Substitutions in a nanobody against a DUF6932 family protein

Target, a DUF6932 family protein from Alphaproteobacteria (possibly a single domain of it): MAIPQFNQHGLLPEGVHDCTFLEAQAFLCSNEHRSAIWARLQRFLDWAAAFPRPAAFLIDGSYVTDKPLPNDVDVIVDVTSCSTEQQKQWFAVWAEQHEFAKLTFSVDFYPFAIGLGSDFSAFFQYVRIEEALRRGIAPTVRKGILKVAR

Starting binder, a 126-residue nanobody (VHH): DVQLVESGGGLVQAGGSLRVSCAASGRTFMIFAMGWFRQAPGKEREFVAAITSRRGRTYYADSVKGRFTISRDSAKNTVYLQMNSLKPEDTAVYYCAATVHPGRPNAGLPEQYNYWGQGTQVTVSS

Backbone model:
């Protein structure tokens, strides 16, 4: 699948955009700095392989914008398809090792499990107030995120 | 899934106190924060208070700071809102809400919350 171009505000168009790892890499690694962050993200994914396999990783935050020098990567670990015990394990990993991952890989990860009928798009497709002000847009403007299948 | 059930609403005189409770059940390990919103007739739902599950950080709307205290009992998966120095303008249906988003949510935006209770009526008479 092709990832859409950034819109006039430097954001992905609204929606959850399915992509492969290679497609995300090609899209996001537009400069040397971003490529270094991608390499750290790969090490995070290798580290995360020790834990139950999630259905997907979603990539969000300023890394998935036209910002040339983002500081980190926001990663949502979609554990919806995991067993309840595996979900508990992922939430325990987050509680114990979130800061380790942030310091080690520059990855700010969060486990997420959606109940039936829940709409998580309202959480991950909003623009934070500070970012909306910086870009000169209303904070009600929705942006896109990337969903990388495992 | 997560289910939220409020209790403790009622009628109270201005200047009085009331405590409302919200019990969470189901997959409560997913909850990263719980909070209270309120809605008076003809008005939009407004934020009251929130508390994070792990560190217990609290957030309050300006209109209730110093009068309302949010707290939780993690062993019972229950959140409380102690409401002191109640005013007639505090009259509303109080809704419990929970978010499963572990990031830095805007606690004041109702769209940041995944699960909602049925509400409990609080009426403050003059």

The site was rich in aromatic side chains. In the starting model, CDR1 and CDR2 lay against a helical stretch of the target that included Gln87, Phe91, Trp94 and Ala95. CDR3 reached target Tyr110 and Phe112 on a strand, Phe123 and Phe124 in a helix, and Tyr126 and Arg128 in a loop. Residues were numbered sequentially along each chain, with no antibody numbering scheme.

All structures and outcomes here were computed, and no binding was measured. Each variant was made from the best design so far, the incumbent, and compared with it.

1. The R27N variant was examined for binding, and the predicted result was a loss relative to the incumbent. Binder Arg27, in CDR1, had hydrogen-bonded to target Gln87, whereas Asn27 only grazed target Thr84. Asparagine can also donate hydrogen bonds, but it was probably too short to reach the same partner. Arg27 was retained.

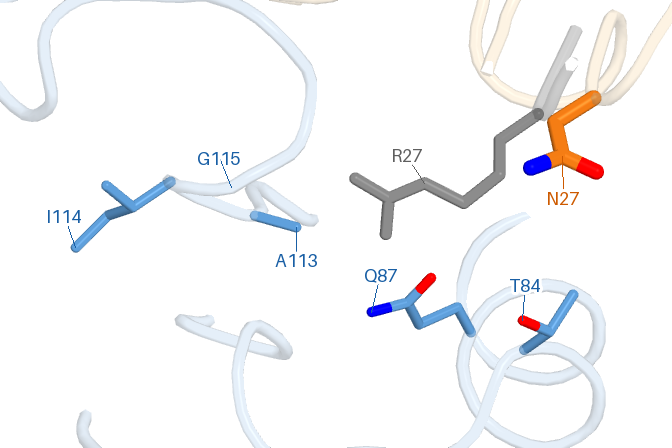
R27N beside target Thr84, Gln87 and Ile114, with the old side chain in gray, the new one in orange and target residues in blue. The close-ups each come from a single predicted structure, whose polar contacts are dashed; the text goes by what most predictions agree on, which may be fewer bonds.

2. Owing to F29M, the modelled complex weakened sharply. Binder Phe29, in CDR1, had rested against Thr84, Gln87, Lys88 and Phe91 of the target helix. With methionine there was no reliable pose from which to read new contacts. A flexible hydrophobic chain was apparently a poor replacement for a broad, rigid ring, and Phe29 stayed.

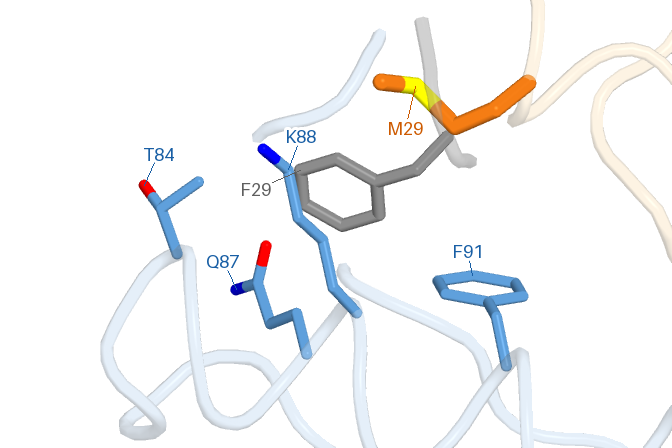
F29M with target Thr84, Gln87, Lys88 and Phe91.

3. Introduced into this binder, F29N was a large setback for predicted binding. Again the model could not place the binder with confidence. Asparagine is small and polar, and presumably could not cover target Phe91 and the neighbouring helix surface as the ring had. The substitution was dropped.

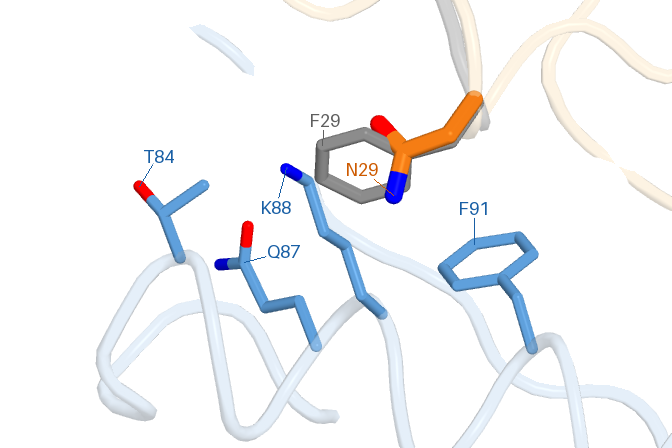
F29N, laid onto the earlier design's pose, with target Thr84, Gln87, Lys88 and Phe91.

4. The next variant carried R54M in CDR2 and Q112W in CDR3, and its computed affinity roughly matched the incumbent's. Met54 kept the packing of Arg54 on target Trp94 and Ala95 but gave up the hydrogen bond to the Ala95 backbone. Binder Gln112 had touched target Tyr126, while Trp112 lay on Phe123. Binder His101 lost target Phe124, and binder Asn114 lost Phe123. Gains and losses may have cancelled, and neither substitution was kept.

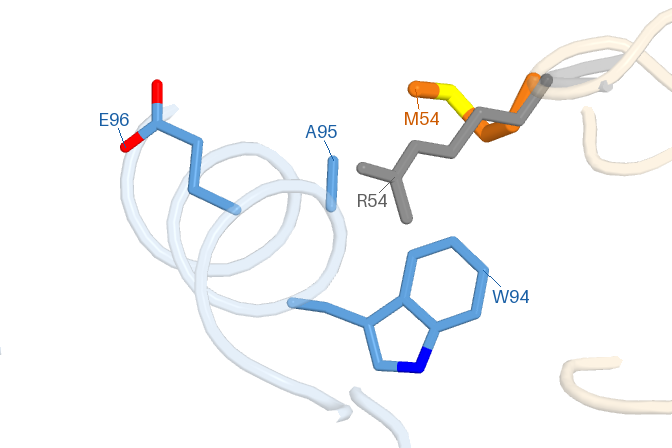
R54M with target Trp94, Ala95 and Glu96.

5. With H101P in CDR3, binding was expected to be comparable to the incumbent's. Binder His101 had packed against target Phe123 and Phe124, but the pose shifted and Pro101 met Phe91 and Trp94. Binder Pro102 picked up Phe123, and binder Arg54 exchanged its hydrogen bond to the Ala95 backbone for a salt bridge with target Glu96. Binder Met30 lost target Ala113. The rearrangement seemed to trade one set of contacts for another of similar worth, so the incumbent stood.

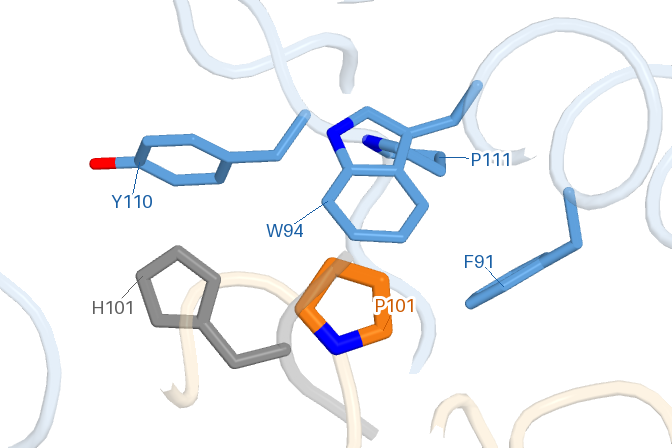
H101P, with the old binder laid onto the new pose, near target Phe91, Trp94, Tyr110 and Pro111.

6. P102G and Y115V were examined together in CDR3, and the prediction was parity with the incumbent. Binder Pro102 had packed on target Tyr110, whereas Gly102 merely brushed Tyr110, Pro111 and Phe124. Binder Tyr115 had only skimmed target Gly115 and Ser118, and Val115 made no lasting contact. Binder His101 gained target Phe112, and binder Arg104 no longer sat near the like charge of target Arg128. Those changes may have offset the lost packing. The pair was not carried forward.

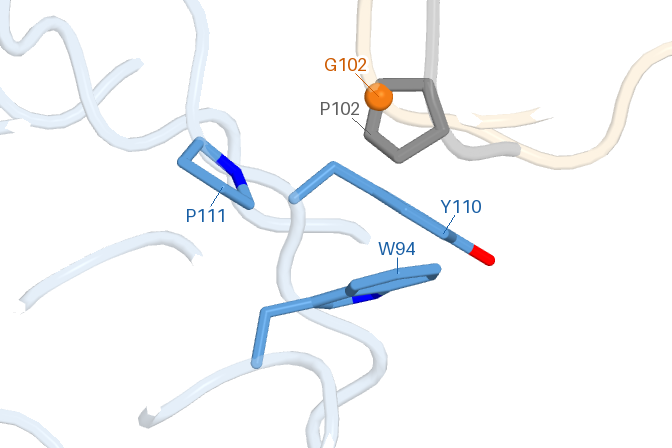
P102G with target Trp94, Tyr110 and Pro111.

7. After G103S, the modelled complex held about as well as before. Binder Gly103, in CDR3, had made only glancing contact with target Tyr110, and Ser103 had no steady partner. The loop evidently had room for a small side chain but gained nothing from the hydroxyl. Gly103 remained.

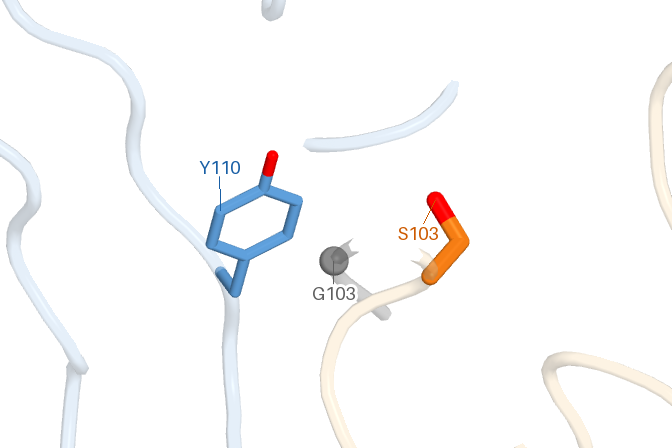
G103S with target Tyr110.

8. Introduced together into CDR3, V100W and H101K were a setback for predicted binding. Binder Val100 had packed on target Phe112, and His101 on Phe123 and Phe124, but the variant had no dependable pose. Tryptophan may have been too bulky, or lysine's charge unwelcome among the phenylalanines. The two effects could not be separated, and both substitutions were discarded.

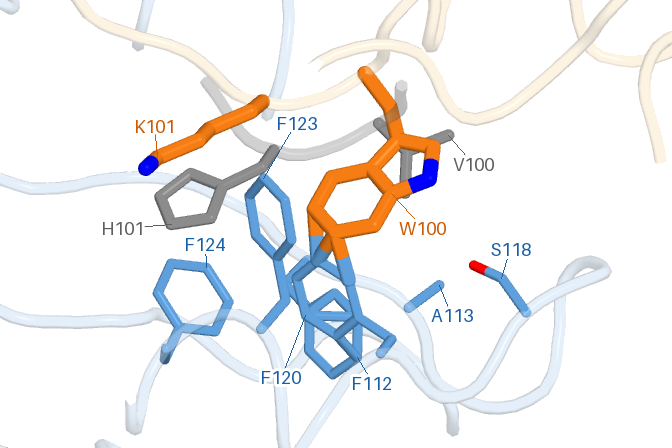
V100W and H101K with target Phe112, Phe120, Phe123 and Phe124.

9. This variant combined R27V and F32Y in CDR1, and predicted affinity decreased. Binder Arg27 had bonded to target Gln87, and binder Phe32 had lain against Phe91 and Trp94. The new pose was too uncertain to interpret. Valine's side chain cannot hydrogen-bond, which fitted the loss in variant 1, although the added hydroxyl at position 32 might also have cost something. Neither was kept.

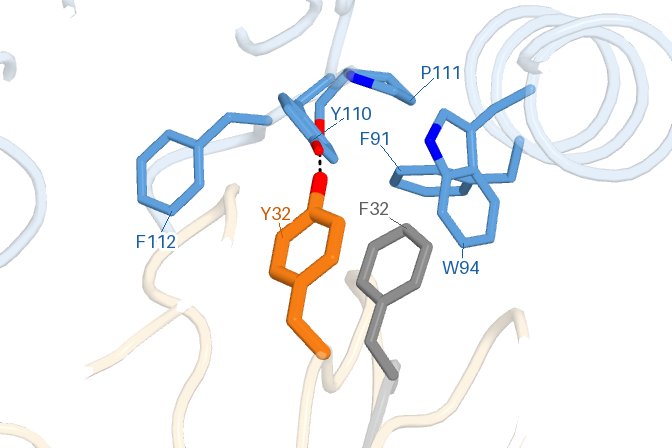
F32Y with target Phe91, Trp94, Tyr110, Pro111 and Phe112.

10. With F29Y and R54F, binding was predicted to be much the same. Binder Tyr29 preserved the packing on target Thr84, Gln87, Lys88 and Phe91 and added a hydrogen bond to Gln87. Binder Phe54 stayed on target Trp94 and Ala95 and reached His98, without arginine's bond to the Ala95 backbone. Set beside variants 2 and 3, this suggested that the aromatic ring was what mattered at position 29. The incumbent was unchanged.

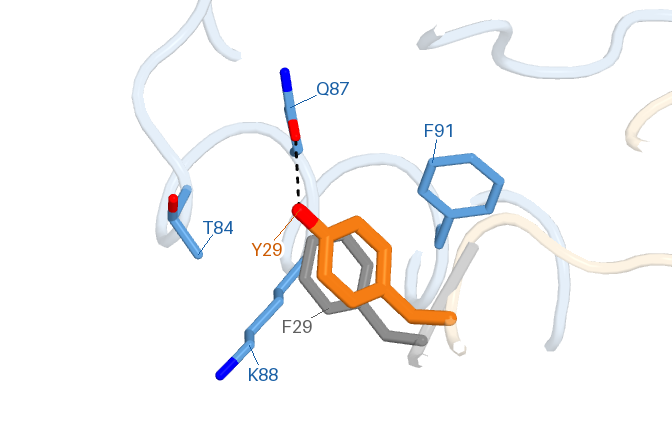
F29Y with target Thr84, Gln87, Lys88 and Phe91.

11. The H101Y variant was examined next, and its computed binding was level with the incumbent's. Binder Tyr101 packed on target Phe123 and Phe124 as histidine had, while binder Arg54 lost its hydrogen bond to the target Ala95 backbone. One ring appeared to serve about as well as the other, and the substitution was not adopted.

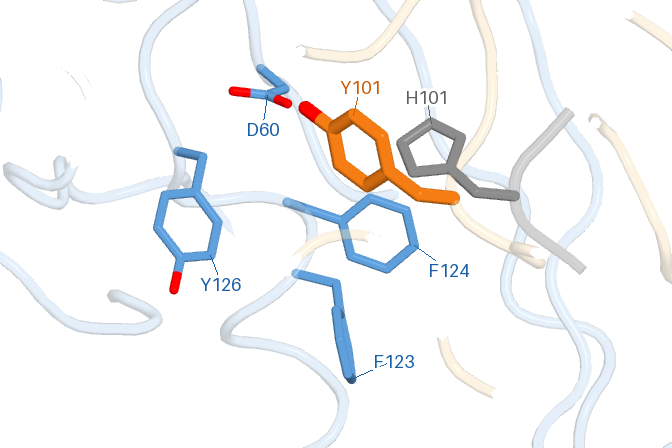
H101Y with target Asp60, Phe123, Phe124 and Tyr126.

12. Y115L left the predicted complex about as stable as before. The faint contact of binder Tyr115 with target Gly115 and Ser118 became an equally faint one between leucine and target Leu116. This end of CDR3 lay at the rim of the interface and probably contributed little. Tyr115 was left in place.

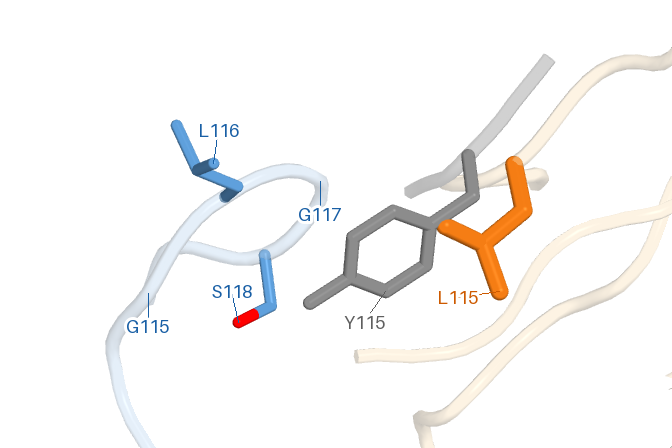
Y115L with target Gly115, Leu116, Gly117 and Ser118.

13. Introduced into CDR3, Y113D was a setback for modelled binding. Binder Tyr113 had scarcely touched target Phe123, yet the aspartate variant could not be placed reliably. So light a contact did not explain the loss. The tyrosine may have supported the shape of CDR3, or the new negative charge may have been unfavorable. Tyr113 stayed.

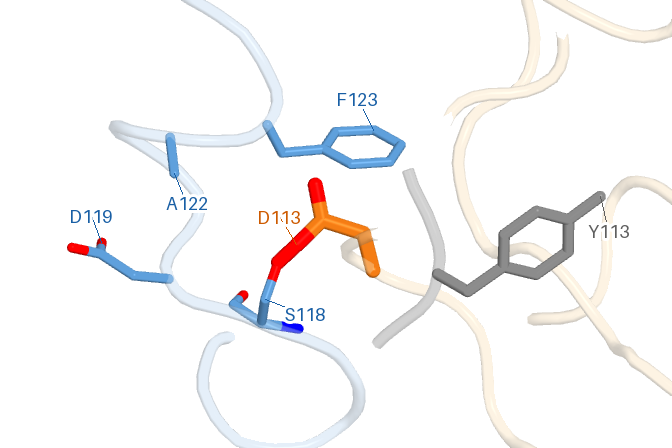
Y113D with target Ser118, Asp119, Ala122 and Phe123.

14. The variant with V100Y and Y113R had lower predicted affinity than the incumbent. Binder Val100 had packed on target Phe112 and binder Tyr113 had grazed Phe123, but no trustworthy pose emerged for their replacements. The pair repeated two features of earlier losses, a large ring at position 100 and a charge in place of Tyr113. Either could have been responsible, and both were dropped.

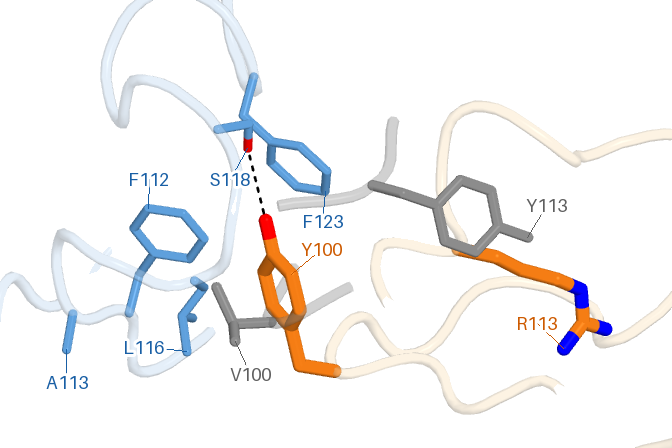
V100Y and Y113R with target Phe112, Ala113, Leu116 and Phe123.

15. With R54P in CDR2 and H101L in CDR3, binding was expected to be better. Binder Pro54 kept the packing on target Trp94 and Ala95, without arginine's hydrogen bond to the backbone. Binder Leu101 held target Phe123 but not Phe124, and binder Asn114 moved from Phe123 to Phe120. These contacts did not readily account for the gain. Proline may have stiffened CDR2, and leucine may have suited the nonpolar patch, but neither was tested alone. Both were carried forward in the new incumbent.

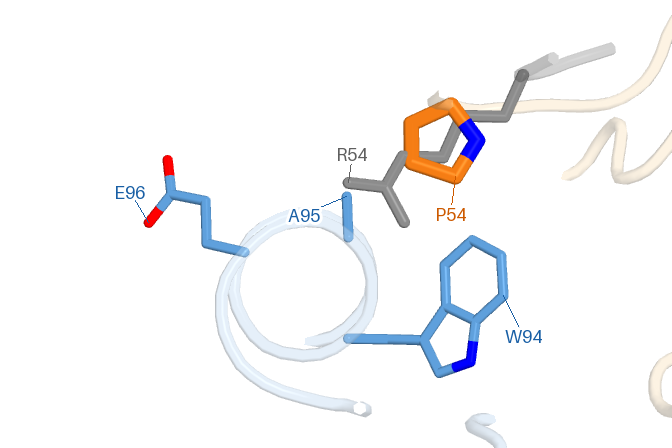
R54P with target Trp94, Ala95 and Glu96.

16. F32W in CDR1 and R55I in CDR2 were examined together, and the predicted result was a loss relative to the new incumbent. Binder Trp32 kept phenylalanine's contacts with target Phe91 and Trp94, extended to Tyr110 and Pro111, and hydrogen-bonded to the Pro111 backbone. Binder Arg55 had lightly touched target Glu99, whereas Ile55 had no stable contact. Binder Leu101 gained target Phe112, and binder Asn114 lost Phe120. Added contact did not bring improvement, perhaps because the larger ring crowded its neighbours or because a positive charge near Glu99 had been useful. Neither was kept.

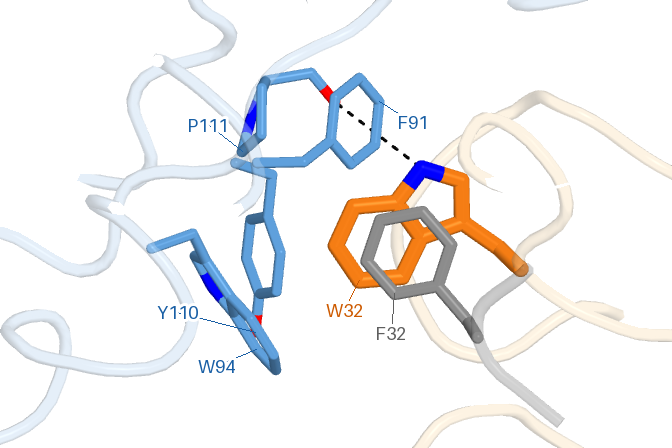
F32W with target Phe91, Trp94, Tyr110 and Pro111.

17. Owing to P102G, the modelled complex strengthened. In the incumbent, binder Pro102 had packed on target Tyr110 and Phe124, while Gly102 only brushed Tyr110. The new packing came elsewhere: binder Phe32 on target Tyr110, Ser53 on Trp94, and Leu101 on Phe112. Removing the proline ring plausibly let the loops settle more closely. The same substitution had brought no gain in variant 6, where Y115V accompanied it and Pro54 and Leu101 were absent, so its benefit seemed to depend on context. This variant became the incumbent.

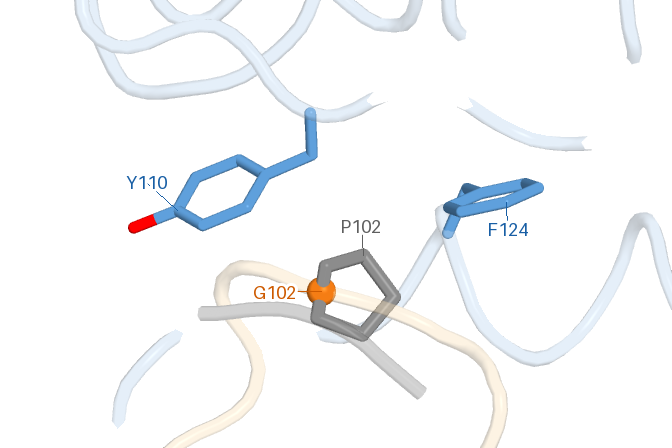
P102G with target Tyr110 and Phe124.

18. Introduced into this incumbent, R27L was a large setback for predicted binding. Binder Arg27 had still been hydrogen-bonded to target Gln87, and with leucine the model found no convincing pose. Together with the asparagine and valine variants, this pointed to a need for arginine's reach and polar tip. Arg27 was retained.

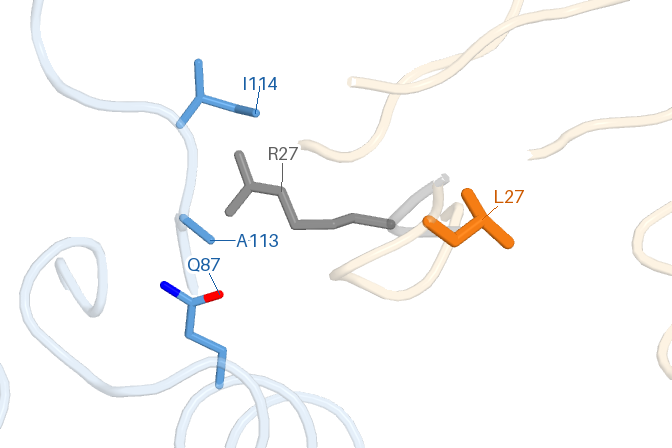
R27L, laid onto the earlier design's pose, with target Gln87, Ala113 and Ile114.

The best design overall was variant 17, carrying R54P, H101L and P102G. It was predicted to bind far better than the starting nanobody, although its modelled interface was only moderately certain.

Final binder: DVQLVESGGGLVQAGGSLRVSCAASGRTFMIFAMGWFRQAPGKEREFVAAITSPRGRTYYADSVKGRFTISRDSAKNTVYLQMNSLKPEDTAVYYCAATVLGGRPNAGLPEQYNYWGQGTQVTVSS

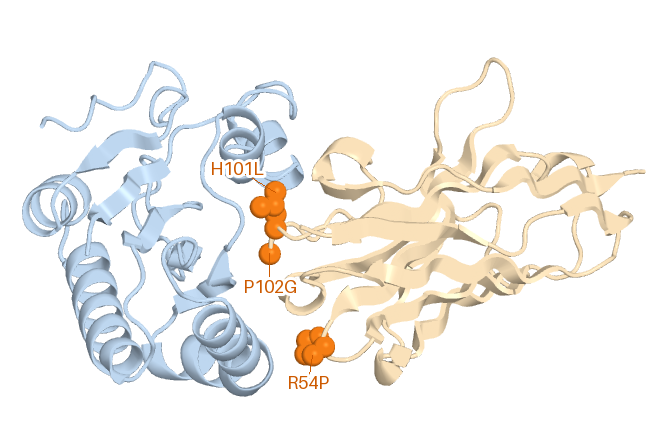
The whole final complex, with the target in pale blue, the binder in pale orange and the side chains that differ from the start as orange spheres.

Against this target, the predictions favored CDR1 anchored on the helix, with binder Arg27 bonded to target Gln87 and an aromatic ring at position 29 lying over Thr84 to Phe91. Binder Phe32 bridged target Phe91, Trp94, Tyr110 and Pro111. In CDR2, position 54 accepted varied side chains that packed on target Trp94 and Ala95, with proline in the best design. In CDR3, that design set compact Val100 against target Ile114 and nonpolar Leu101 among Phe112, Phe123 and Phe124, followed by flexible Gly102, while binder Asn114 rested on target Phe120. Salt bridges joined binder Arg55 to target Glu99 and binder Arg104 to target Asp60, though no variant isolated their worth.

The predictions argued against shorter or nonpolar residues at binder position 27, losing the ring at 29, and replacing Tyr113 with a charged residue. Larger rings at 32 and 100, lysine at 101 and isoleucine at 55 were also suspect, but each appeared only alongside another substitution. The changes tried at 103 and 115 offered no predicted gain.